The target was translation initiation factor eIF4, subunit E, type 1, from Rhodymeniophycidae.

Target sequence: MTENTSASKSGEQKTHPLQFKWTLWHDIVNRSSYGANLREVASFDTVEDFWAVFNNLMEPSRLPRNNTYNLFKYGIEPKWEDKQNTNGGEWRLPLPNSYKDQLDKYWLNTLLTVLGEGFGPEESDDISGIVLNIKSGKDRLAIWTKSALSADLQMRIGQRWKKTVSITHEIEYISFKDAMGGARRGSSRYRIE

Starting binder sequence: MVIDFEEGETADEFFERYKDYDPQYLALIALVIARRMQKSGDPEVSEVGEELVERYLELLEEE

Modelled complex:
């Protein structure tokens, strides 16, 4: 045999590892019963496995009302009560239902940027996850972060989110503790027009 | 099939070499590669990684 074993050695890396493992959850808010409809769809830690999952998801524009996708770092539940979220908050993009095509684009481009740590290493370490809510009136896309009171860090995340994804709508940052404390409705800690 | 950055390649050369791929599919791979380069500890490699991130941002804006 003239062929050596170099092919078996040199061709074994076939995936592109992500920096973190992530879990995708799907939730359907049920108005008639409080069933835990929150379901873990999949976990993944490679680009290839992400696409395998994403290619089988219904686009946000086709999701029925009350559906939610949550993509969170492995081990963080998509709930503000999780200890890694309690001191955090969210950058929130409300989007009128007439903008469904933009929502699909914003959803995917936000996922790509977050999964690839495109905001930067310090920013990526503070991100807990991404939440998509389909609602009557306005849909919501959000980036959840761990450190609501770190103003410079949150402003960098929000500004880079708008720029990277070409979001033209205003976004606002809501601290989870402020919301739980009964602060005035509509109060945000930060805002980017 | 394995998409990867070749030694000495510029960001523009990388994207030209893979121009027939779906841009969004390529973009996440490029960003992951750029991150690996930025963590290498080599300033020259890290600088190419920064260029890949910048090119990634331009691809998103063109969409």
């Amino acid at each position: 045999m003239t062929e050596n074993t170099s092919a078996s050695k040199s061709g074994e890396q076939k995936t592109h590892p992500l920096q973190f493992k992530w879990t995708l959850w799907h939730d359907i808010v049920n108005r008639s019963s409080y069933g835990a409809n929150l379901r873990e769809v999949a976990s993944f830690d490679t680009v290839e496995d992400f696409w395998a999952v994403f290619n089988n998801l219904m686009e946000p524009s086709r999701l029925p009302r009350n559906n939610t996708y949550n993509l969170f770092k492995y081990g963080i539940e998509p709930k503000w009560e999780d200890k890694q979220n309690t001191n955090g908050g969210e950058w929130r993009l409300p989007l009128p239902n007439s903008y469904k095509d933009q929502l699909d684009k914003y959803w995917l481009n936000t996922l790509l940027t977050v999964l690839g740590e495109g905001f930067g290493p310090e920013e990526s370490d503070d991100i807990s996850g991404i939440v998509l809510n389909i609602k009557s009136g306005k849909d919501r896309l959000a980036i959840w972060t761990k450190s609501a009171l770190s103003a410079d860090l949150q402003m960098r995340i929000g500004q880079r989110w708008k720029k990277t994804v070409s979001i033209t709508h205003e976004i606002e940052y809501i601290s989870f503790k402020d919301a739980m404390g009964g602060a005035r409705r509509g109060s945000s800690r930060y805002r980017i027009e | 099939m394995v998409i990867d950055f070749e030694e000495g390649e510029t960001a523009d050369e990388f994207f030209e070499r893979y121009k027939d791929y779906d841009p969004q599919y390529l973009a996440l791979i490029a960003l992951v590669i750029a991150r690996r380069m930025q963590k290498s500890g080599d300033p020259e490699v890290s600088e190419v990684g920064e260029e890949l991130v910048e090119r990634y941002l331009e691809l998103l804006e063109e969409e």

All structures and binding effects described here were computed, and none was tested by experiment.

## Variant 1: I3M

I3M altered a binder loop residue whose backbone hydrogen-bonded to the target's His16. Carrying this mutation, the binder was predicted to bind less readily, and the starting design remained the running best. Met3 made the same bond, so the contacts did not explain the decline.

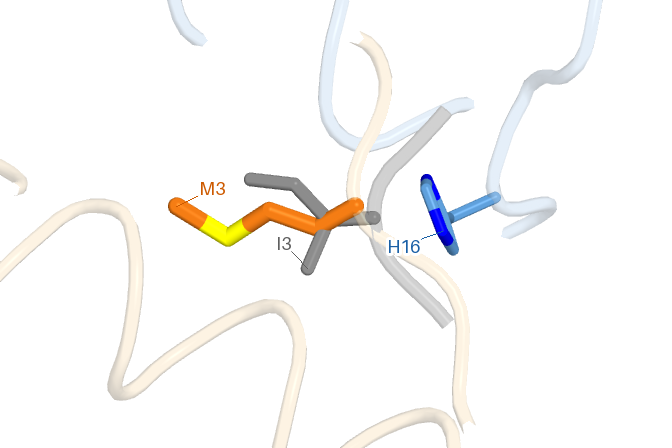
I3M beside the target's His16, with the old side chain gray, the new one orange and target residues blue. Only one of the repeated predictions is pictured each time, with dashes for its possible hydrogen bonds; only those that persist from model to model count as bonds in the text.

## Variant 2: Q24H and L31I

In the binder's second helix, Q24H replaced a residue lying against the target's Leu108 and Leu112, and L31I one lying against its Gly116 and Gly118. With these mutations, the predicted hold on the target loosened, and both were dropped.

His24 added contact with the target's Trp51 and a hydrogen bond to Asn109, but Ile31 lost Gly118, and the binder's Tyr56 lost a hydrogen bond to the target's Thr113. The losses may have outweighed the gains, though the mutations' effects could not be separated.

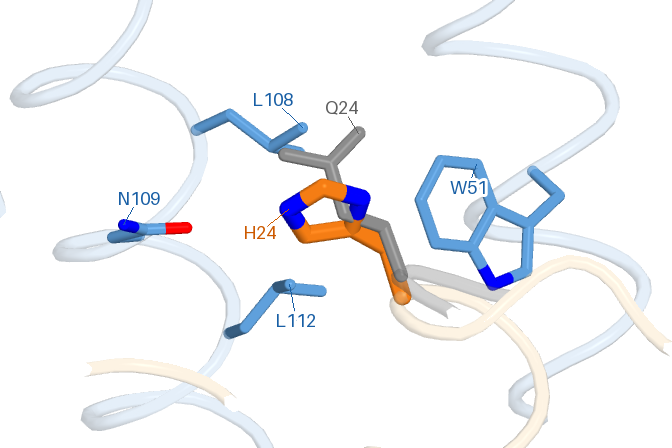
Q24H with the target's Trp51, Leu108, Asn109 and Leu112.

## Variant 3: V2E and L28K

V2E changed a binder loop residue touching the target's Lys14, and L28K a second-helix residue nestled among its Val47, Phe50, Leu112 and Leu115. Of the two designs, the better predicted binder was by far the running best, which was kept.

The variant could not be placed reliably on the target. Burying a charged lysine among hydrophobic side chains is costly and was a plausible cause, although V2E may have contributed.

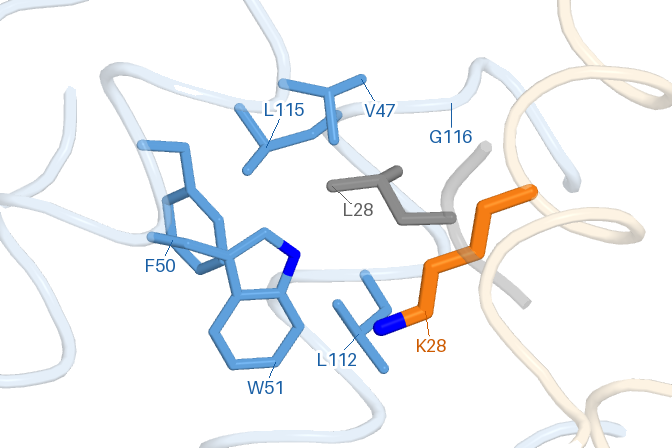
L28K laid onto the earlier design's pose, near the target's Val47, Phe50, Trp51, Leu112 and Leu115.

## Variant 4: I3V and L60M

I3V shortened the binder residue bonded to the target's His16, while L60M changed a third-helix residue resting on the target's Asn109 and Thr164. Relative to the running best, the variant was expected to bind about the same, and it was not adopted. Both new residues preserved the old contacts, which suggested tolerance for these conservative replacements.

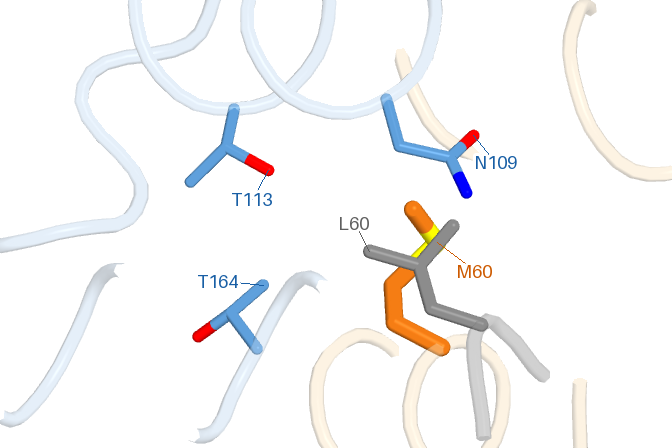
L60M with the target's Asn109, Thr113 and Thr164.

## Variant 5: L57F

L57F enlarged a residue in the binder's third helix that touched the target's Thr164. Predicted binding went up, and the variant became the running best.

Phe57 kept Thr164 and also reached the target's Thr113, Gly118 and Arg160, while the binder's Glu63 gained contact with the target's Lys105. The broad aromatic ring probably covered surface that leucine had left open.

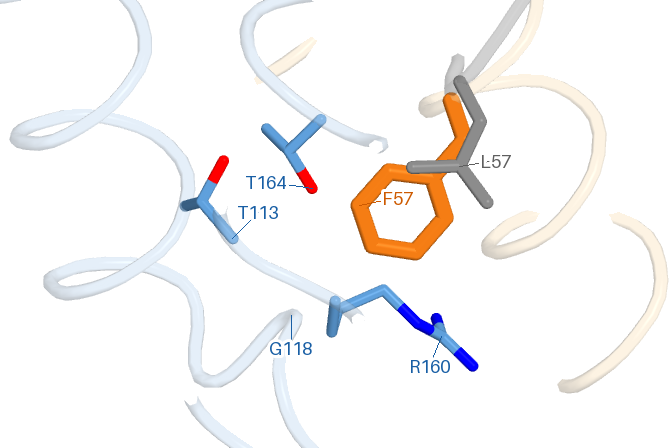
L57F with the target's Thr113, Gly118, Arg160 and Thr164.

## Variant 6: E7P

E7P put proline at a binder loop position with no persistent target contact. Against the running best, the variant was predicted to be roughly equivalent, and it was set aside. Pro7 also made no lasting contact, and the loop apparently accommodated its more restricted backbone.

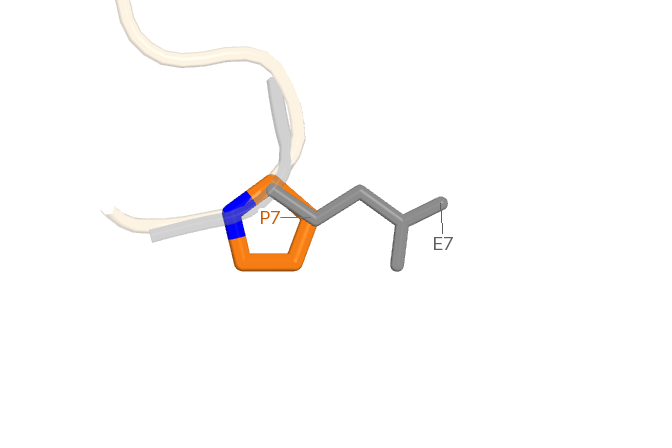
E7P, with no target residue close enough to be drawn.

## Variant 7: I3L and D4E

In the same binder loop, I3L changed the residue bonded to the target's His16, and D4E lengthened one that grazed its Lys14. So mutated, the binder was predicted to bind less readily, and neither change was kept.

Leu3 retained the backbone bond, while Glu4 had no consistent contact. Isoleucine and valine branch at the β-carbon and favor an extended backbone, so the results with methionine, valine and leucine hinted that position 3 preferred such branching. Here, however, D4E could also have been responsible.

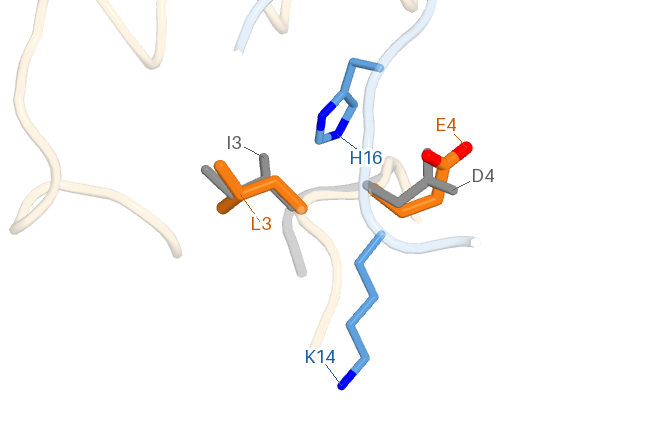
I3L and D4E with the target's Lys14 and His16.

## Variant 8: E6R

E6R reversed the charge of a binder loop residue that had no stable contact with the target. With this mutation, the predicted hold was essentially unchanged, and the running best stood. Arg6 found no steady partner either. A salt bridge appeared between the binder's Lys39 and the target's Glu117, without evident benefit.

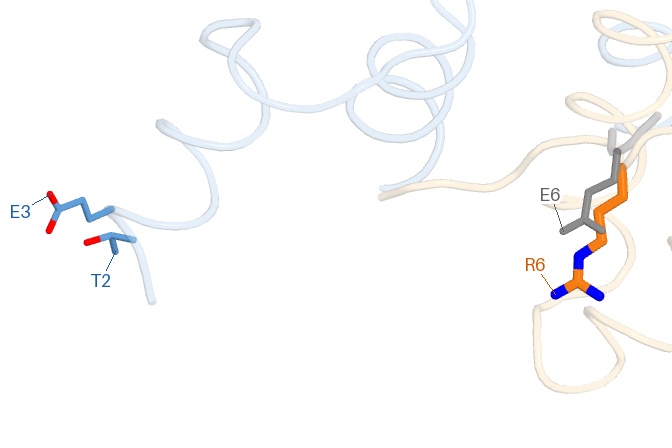
E6R with the target's Thr2 and Glu3.

## Variant 9: F5W

F5W enlarged an aromatic residue in the binder's loop that did not regularly touch the target. Of the two designs, the better predicted binder was the variant, which became the running best and carried L57F forward.

Trp5 made no steady target contact, so the interface did not explain the gain. The larger ring may have stabilized the binder's own loop, but this was conjecture.

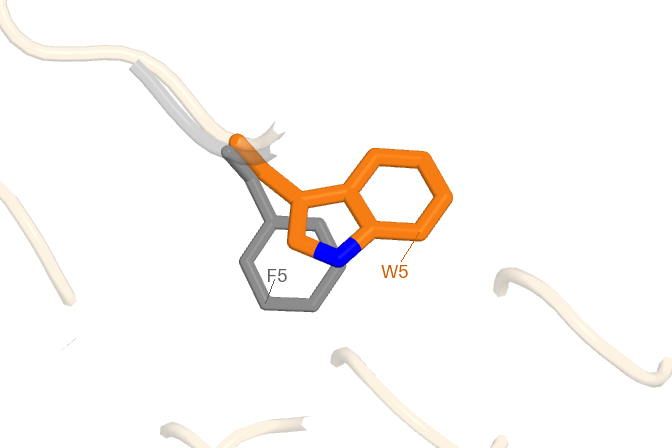
F5W, with no target residue near enough to be shown.

## Variant 10: V2I

V2I extended the binder loop residue resting against the target's Lys14. Relative to the running best, it was expected to bind about equally well, and Val2 was retained. Ile2 touched the target's Gln13 and His16 as well as Lys14, but extra contact with this polar loop seemed to be worth little.

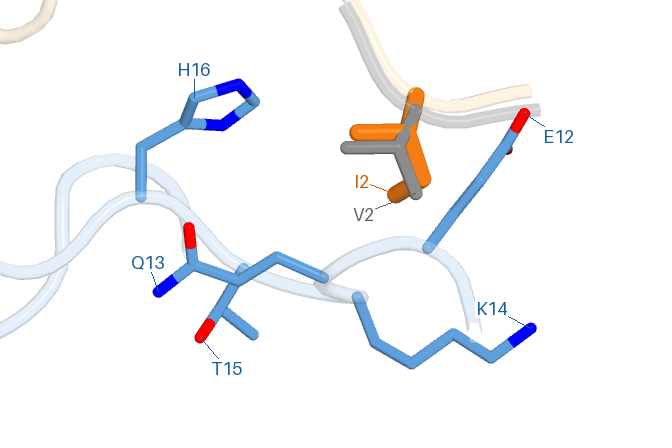
V2I beside the target's loop from Glu12 to His16.

## Variant 11: L31I

L31I, this time alone, changed the shape of the second-helix binder residue covering the target's Gly116 and Gly118. Predicted binding went down sharply, and the mutation was discarded.

Ile31 touched the target's Leu112 and Gly116 but lost Gly118. Although the binder's Phe57 gained contact with the target's Asn109, its Lys39 lost a hydrogen bond to the target's Gln19, and its Tyr56 lost both contact with Leu112 and a bond to the Thr113 backbone. Glycines let a partner approach closely, so moving the branch nearer the binder's backbone may have upset a snug fit and displaced neighboring contacts.

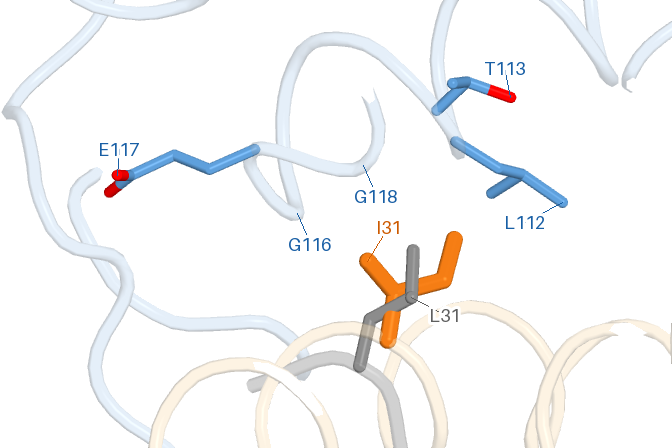
L31I with the target's Leu112, Thr113, Gly116, Glu117 and Gly118.

## Variant 12: E7P

E7P was tried again in the binder loop, now alongside Trp5, where Glu7 still lacked a steady target contact. The variant and the running best were predicted to be about equivalent, so Glu7 stayed. Proline again formed no persistent contact, consistent with a position outside the interface.

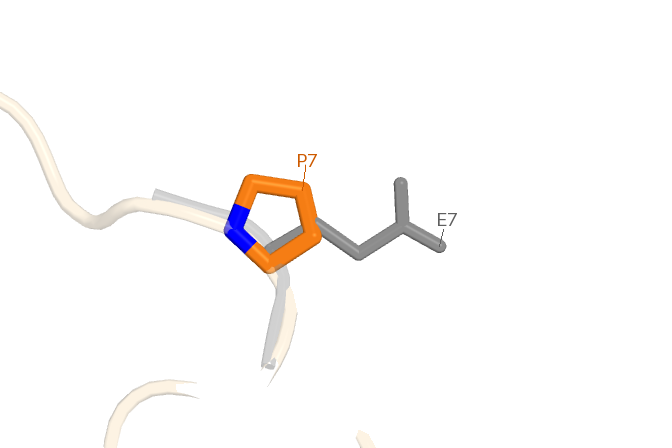
E7P in the Trp5 background, with no target residue within drawing range.

## Variant 13: L31D

L31D placed an acid where the binder's leucine lay over the target's Gly116 and Gly118. With aspartate there, the binder was predicted to bind far less readily, and Leu31 was kept.

No dependable bound arrangement emerged. A carboxylate would probably be poorly solvated here and repelled by the target's nearby Glu117. Together with the isoleucine result, this suggested that the site required both nonpolar character and a leucine-like shape.

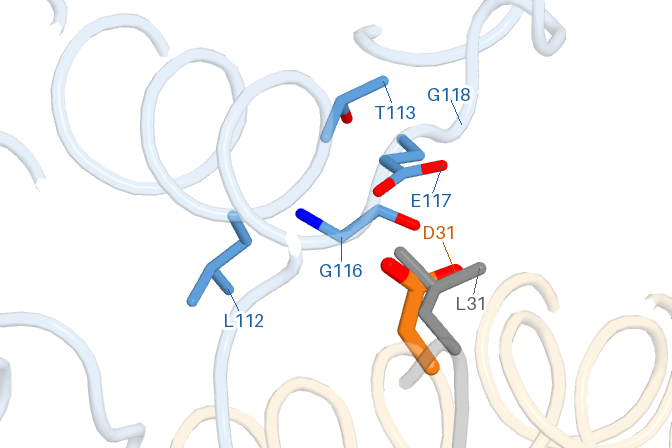
L31D near the target's Leu112, Thr113, Gly116, Glu117 and Gly118.

## Variant 14: L28Q

L28Q introduced a neutral polar side chain where the binder met the target's Val47, Phe50, Leu112 and Leu115. With this mutation, the predicted hold loosened, and the running best was retained.

Gln28 hydrogen-bonded to the target's Trp51 and kept Val47 and Leu112, but lost Phe50 and Leu115. Elsewhere, the binder's Tyr25 gained the target's Val47, while its Phe57 and Glu63 parted from the target's Arg160 and Lys105, respectively. The new bond apparently could not repay the lost hydrophobic packing.

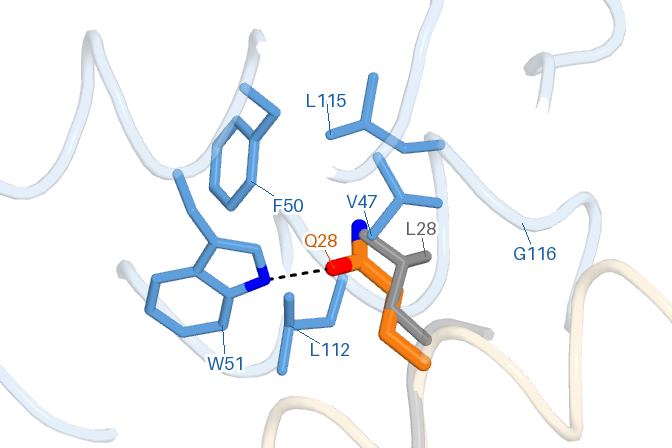
L28Q with the target's Val47, Phe50, Trp51, Leu112 and Leu115.

## Variant 15: R35I

R35I removed a second-helix binder arginine that lay against the target's Glu117 and Gly120 and hydrogen-bonded to the Glu117 backbone. Of the two designs, the better predicted binder was the running best, so Arg35 stayed.

Ile35 still touched Glu117 but lost the bond and Gly120. The binder's Val32 gained contact with the target's His16 and Val47, while its Glu63 lost the target's Lys105. Isoleucine probably lacked the reach and hydrogen-bond donors that suited this acidic loop.

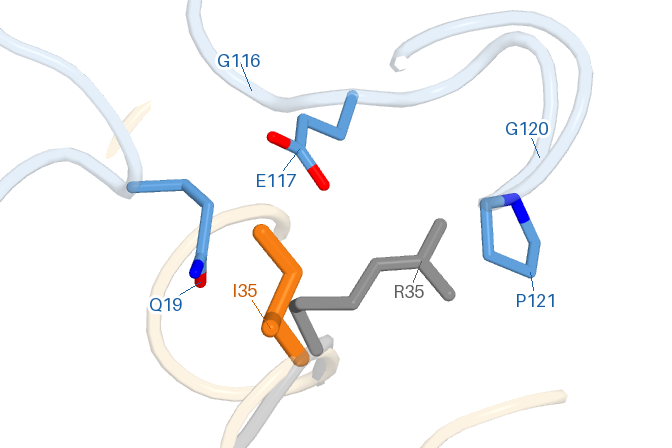
R35I with the target's Gln19, Gly116, Glu117, Gly120 and Pro121.

## Variant 16: R35A and E61R

R35A truncated the same binder arginine at the target's Glu117 and Gly120, while E61R reversed the charge of a third-helix residue skimming the target's Lys163. Relative to the running best, the variant was expected to bind worse, and it was not carried forward.

Ala35 kept only its contact with Glu117, and Arg61 merely brushed the target's Lys163 and Ser166. The binder's Lys39 formed a salt bridge with Glu117, while its Glu63 again lost the target's Lys105. Loss of the arginine's backbone bond, as in R35I, was a likely cause, though E61R could not be excluded.

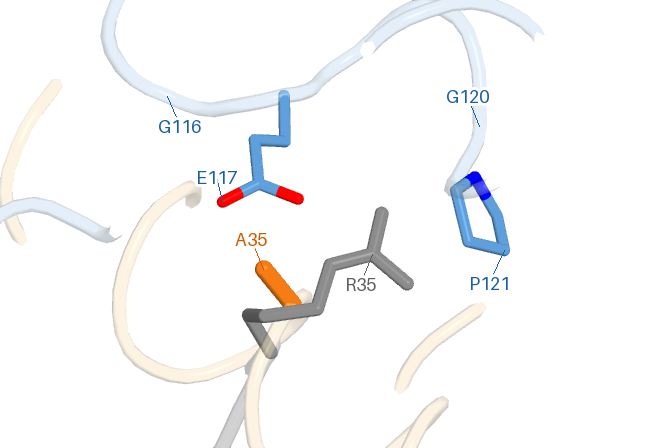
R35A with the target's Gly116, Glu117, Gly120 and Pro121.

## Variant 17: Q24Y and L28F

Q24Y and L28F put aromatic rings on the binder's second helix. In the running best, Gln24 touched the target's Trp51, and Leu28 its Val47, Phe50, Leu112 and Leu115. Predicted binding went up, and both mutations were kept.

Tyr24 lay against the target's Leu108 and Leu112 and hydrogen-bonded to Asn109. Phe28 retained leucine's partners and added Trp51, and the binder's Val32 gained contact with Val47. The rings probably filled the hydrophobic surface more completely, although neither was tested alone.

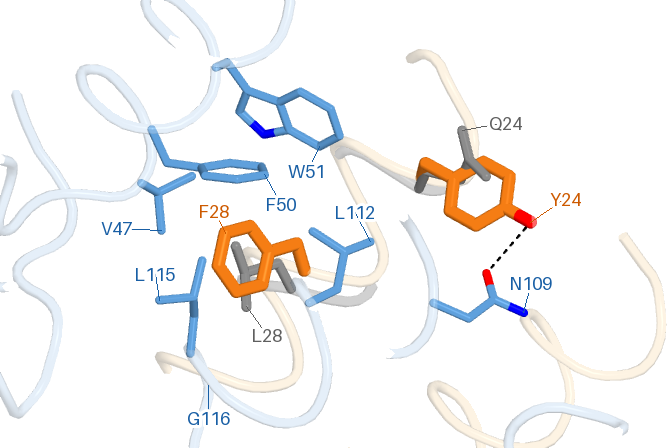
L28F and Q24Y with the target's Val47, Phe50, Trp51, Asn109, Leu112 and Leu115.

## What the predictions favored

The best design overall combined F5W, Q24Y, L28F and L57F. It had a confidently modeled interface and was predicted to bind far better than the starting design.

Final binder sequence: MVIDWEEGETADEFFERYKDYDPYYLAFIALVIARRMQKSGDPEVSEVGEELVERYFELLEEE

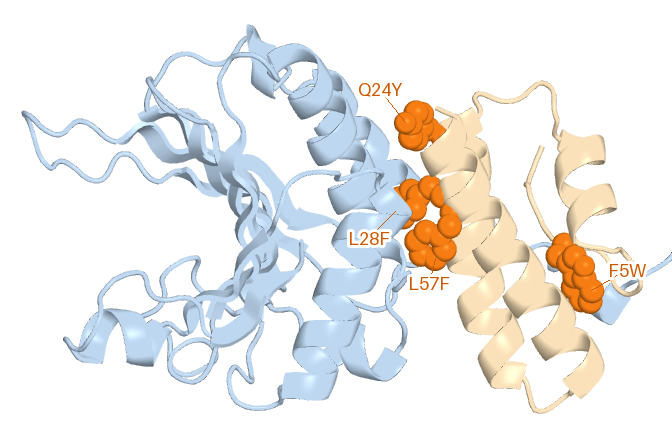
The final complex, with the target pale blue, the binder pale orange and the side chains that differ from the start as orange spheres.

The predictions favored a large hydrophobic residue at binder position 28, facing the target's Val47, Phe50, Trp51, Leu112 and Leu115, with phenylalanine doing best in combination with Tyr24. They also favored leucine at 31 over the target's glycines, arginine at 35 to bond with the backbone around Glu117, and phenylalanine at 57 against Thr113, Gly118 and Thr164. Tryptophan was preferred at binder position 5 for reasons the contacts left unexplained.

The binder's Ile3, Lys39 and Tyr56 supplied hydrogen bonds to the target's His16, Gln19 and Thr113, respectively, while binder positions 2, 6 and 7 accepted some changes without predicted gain. The predictions argued against polar or charged residues at 28, isoleucine or aspartate at 31, short nonpolar residues at 35, and methionine at 3.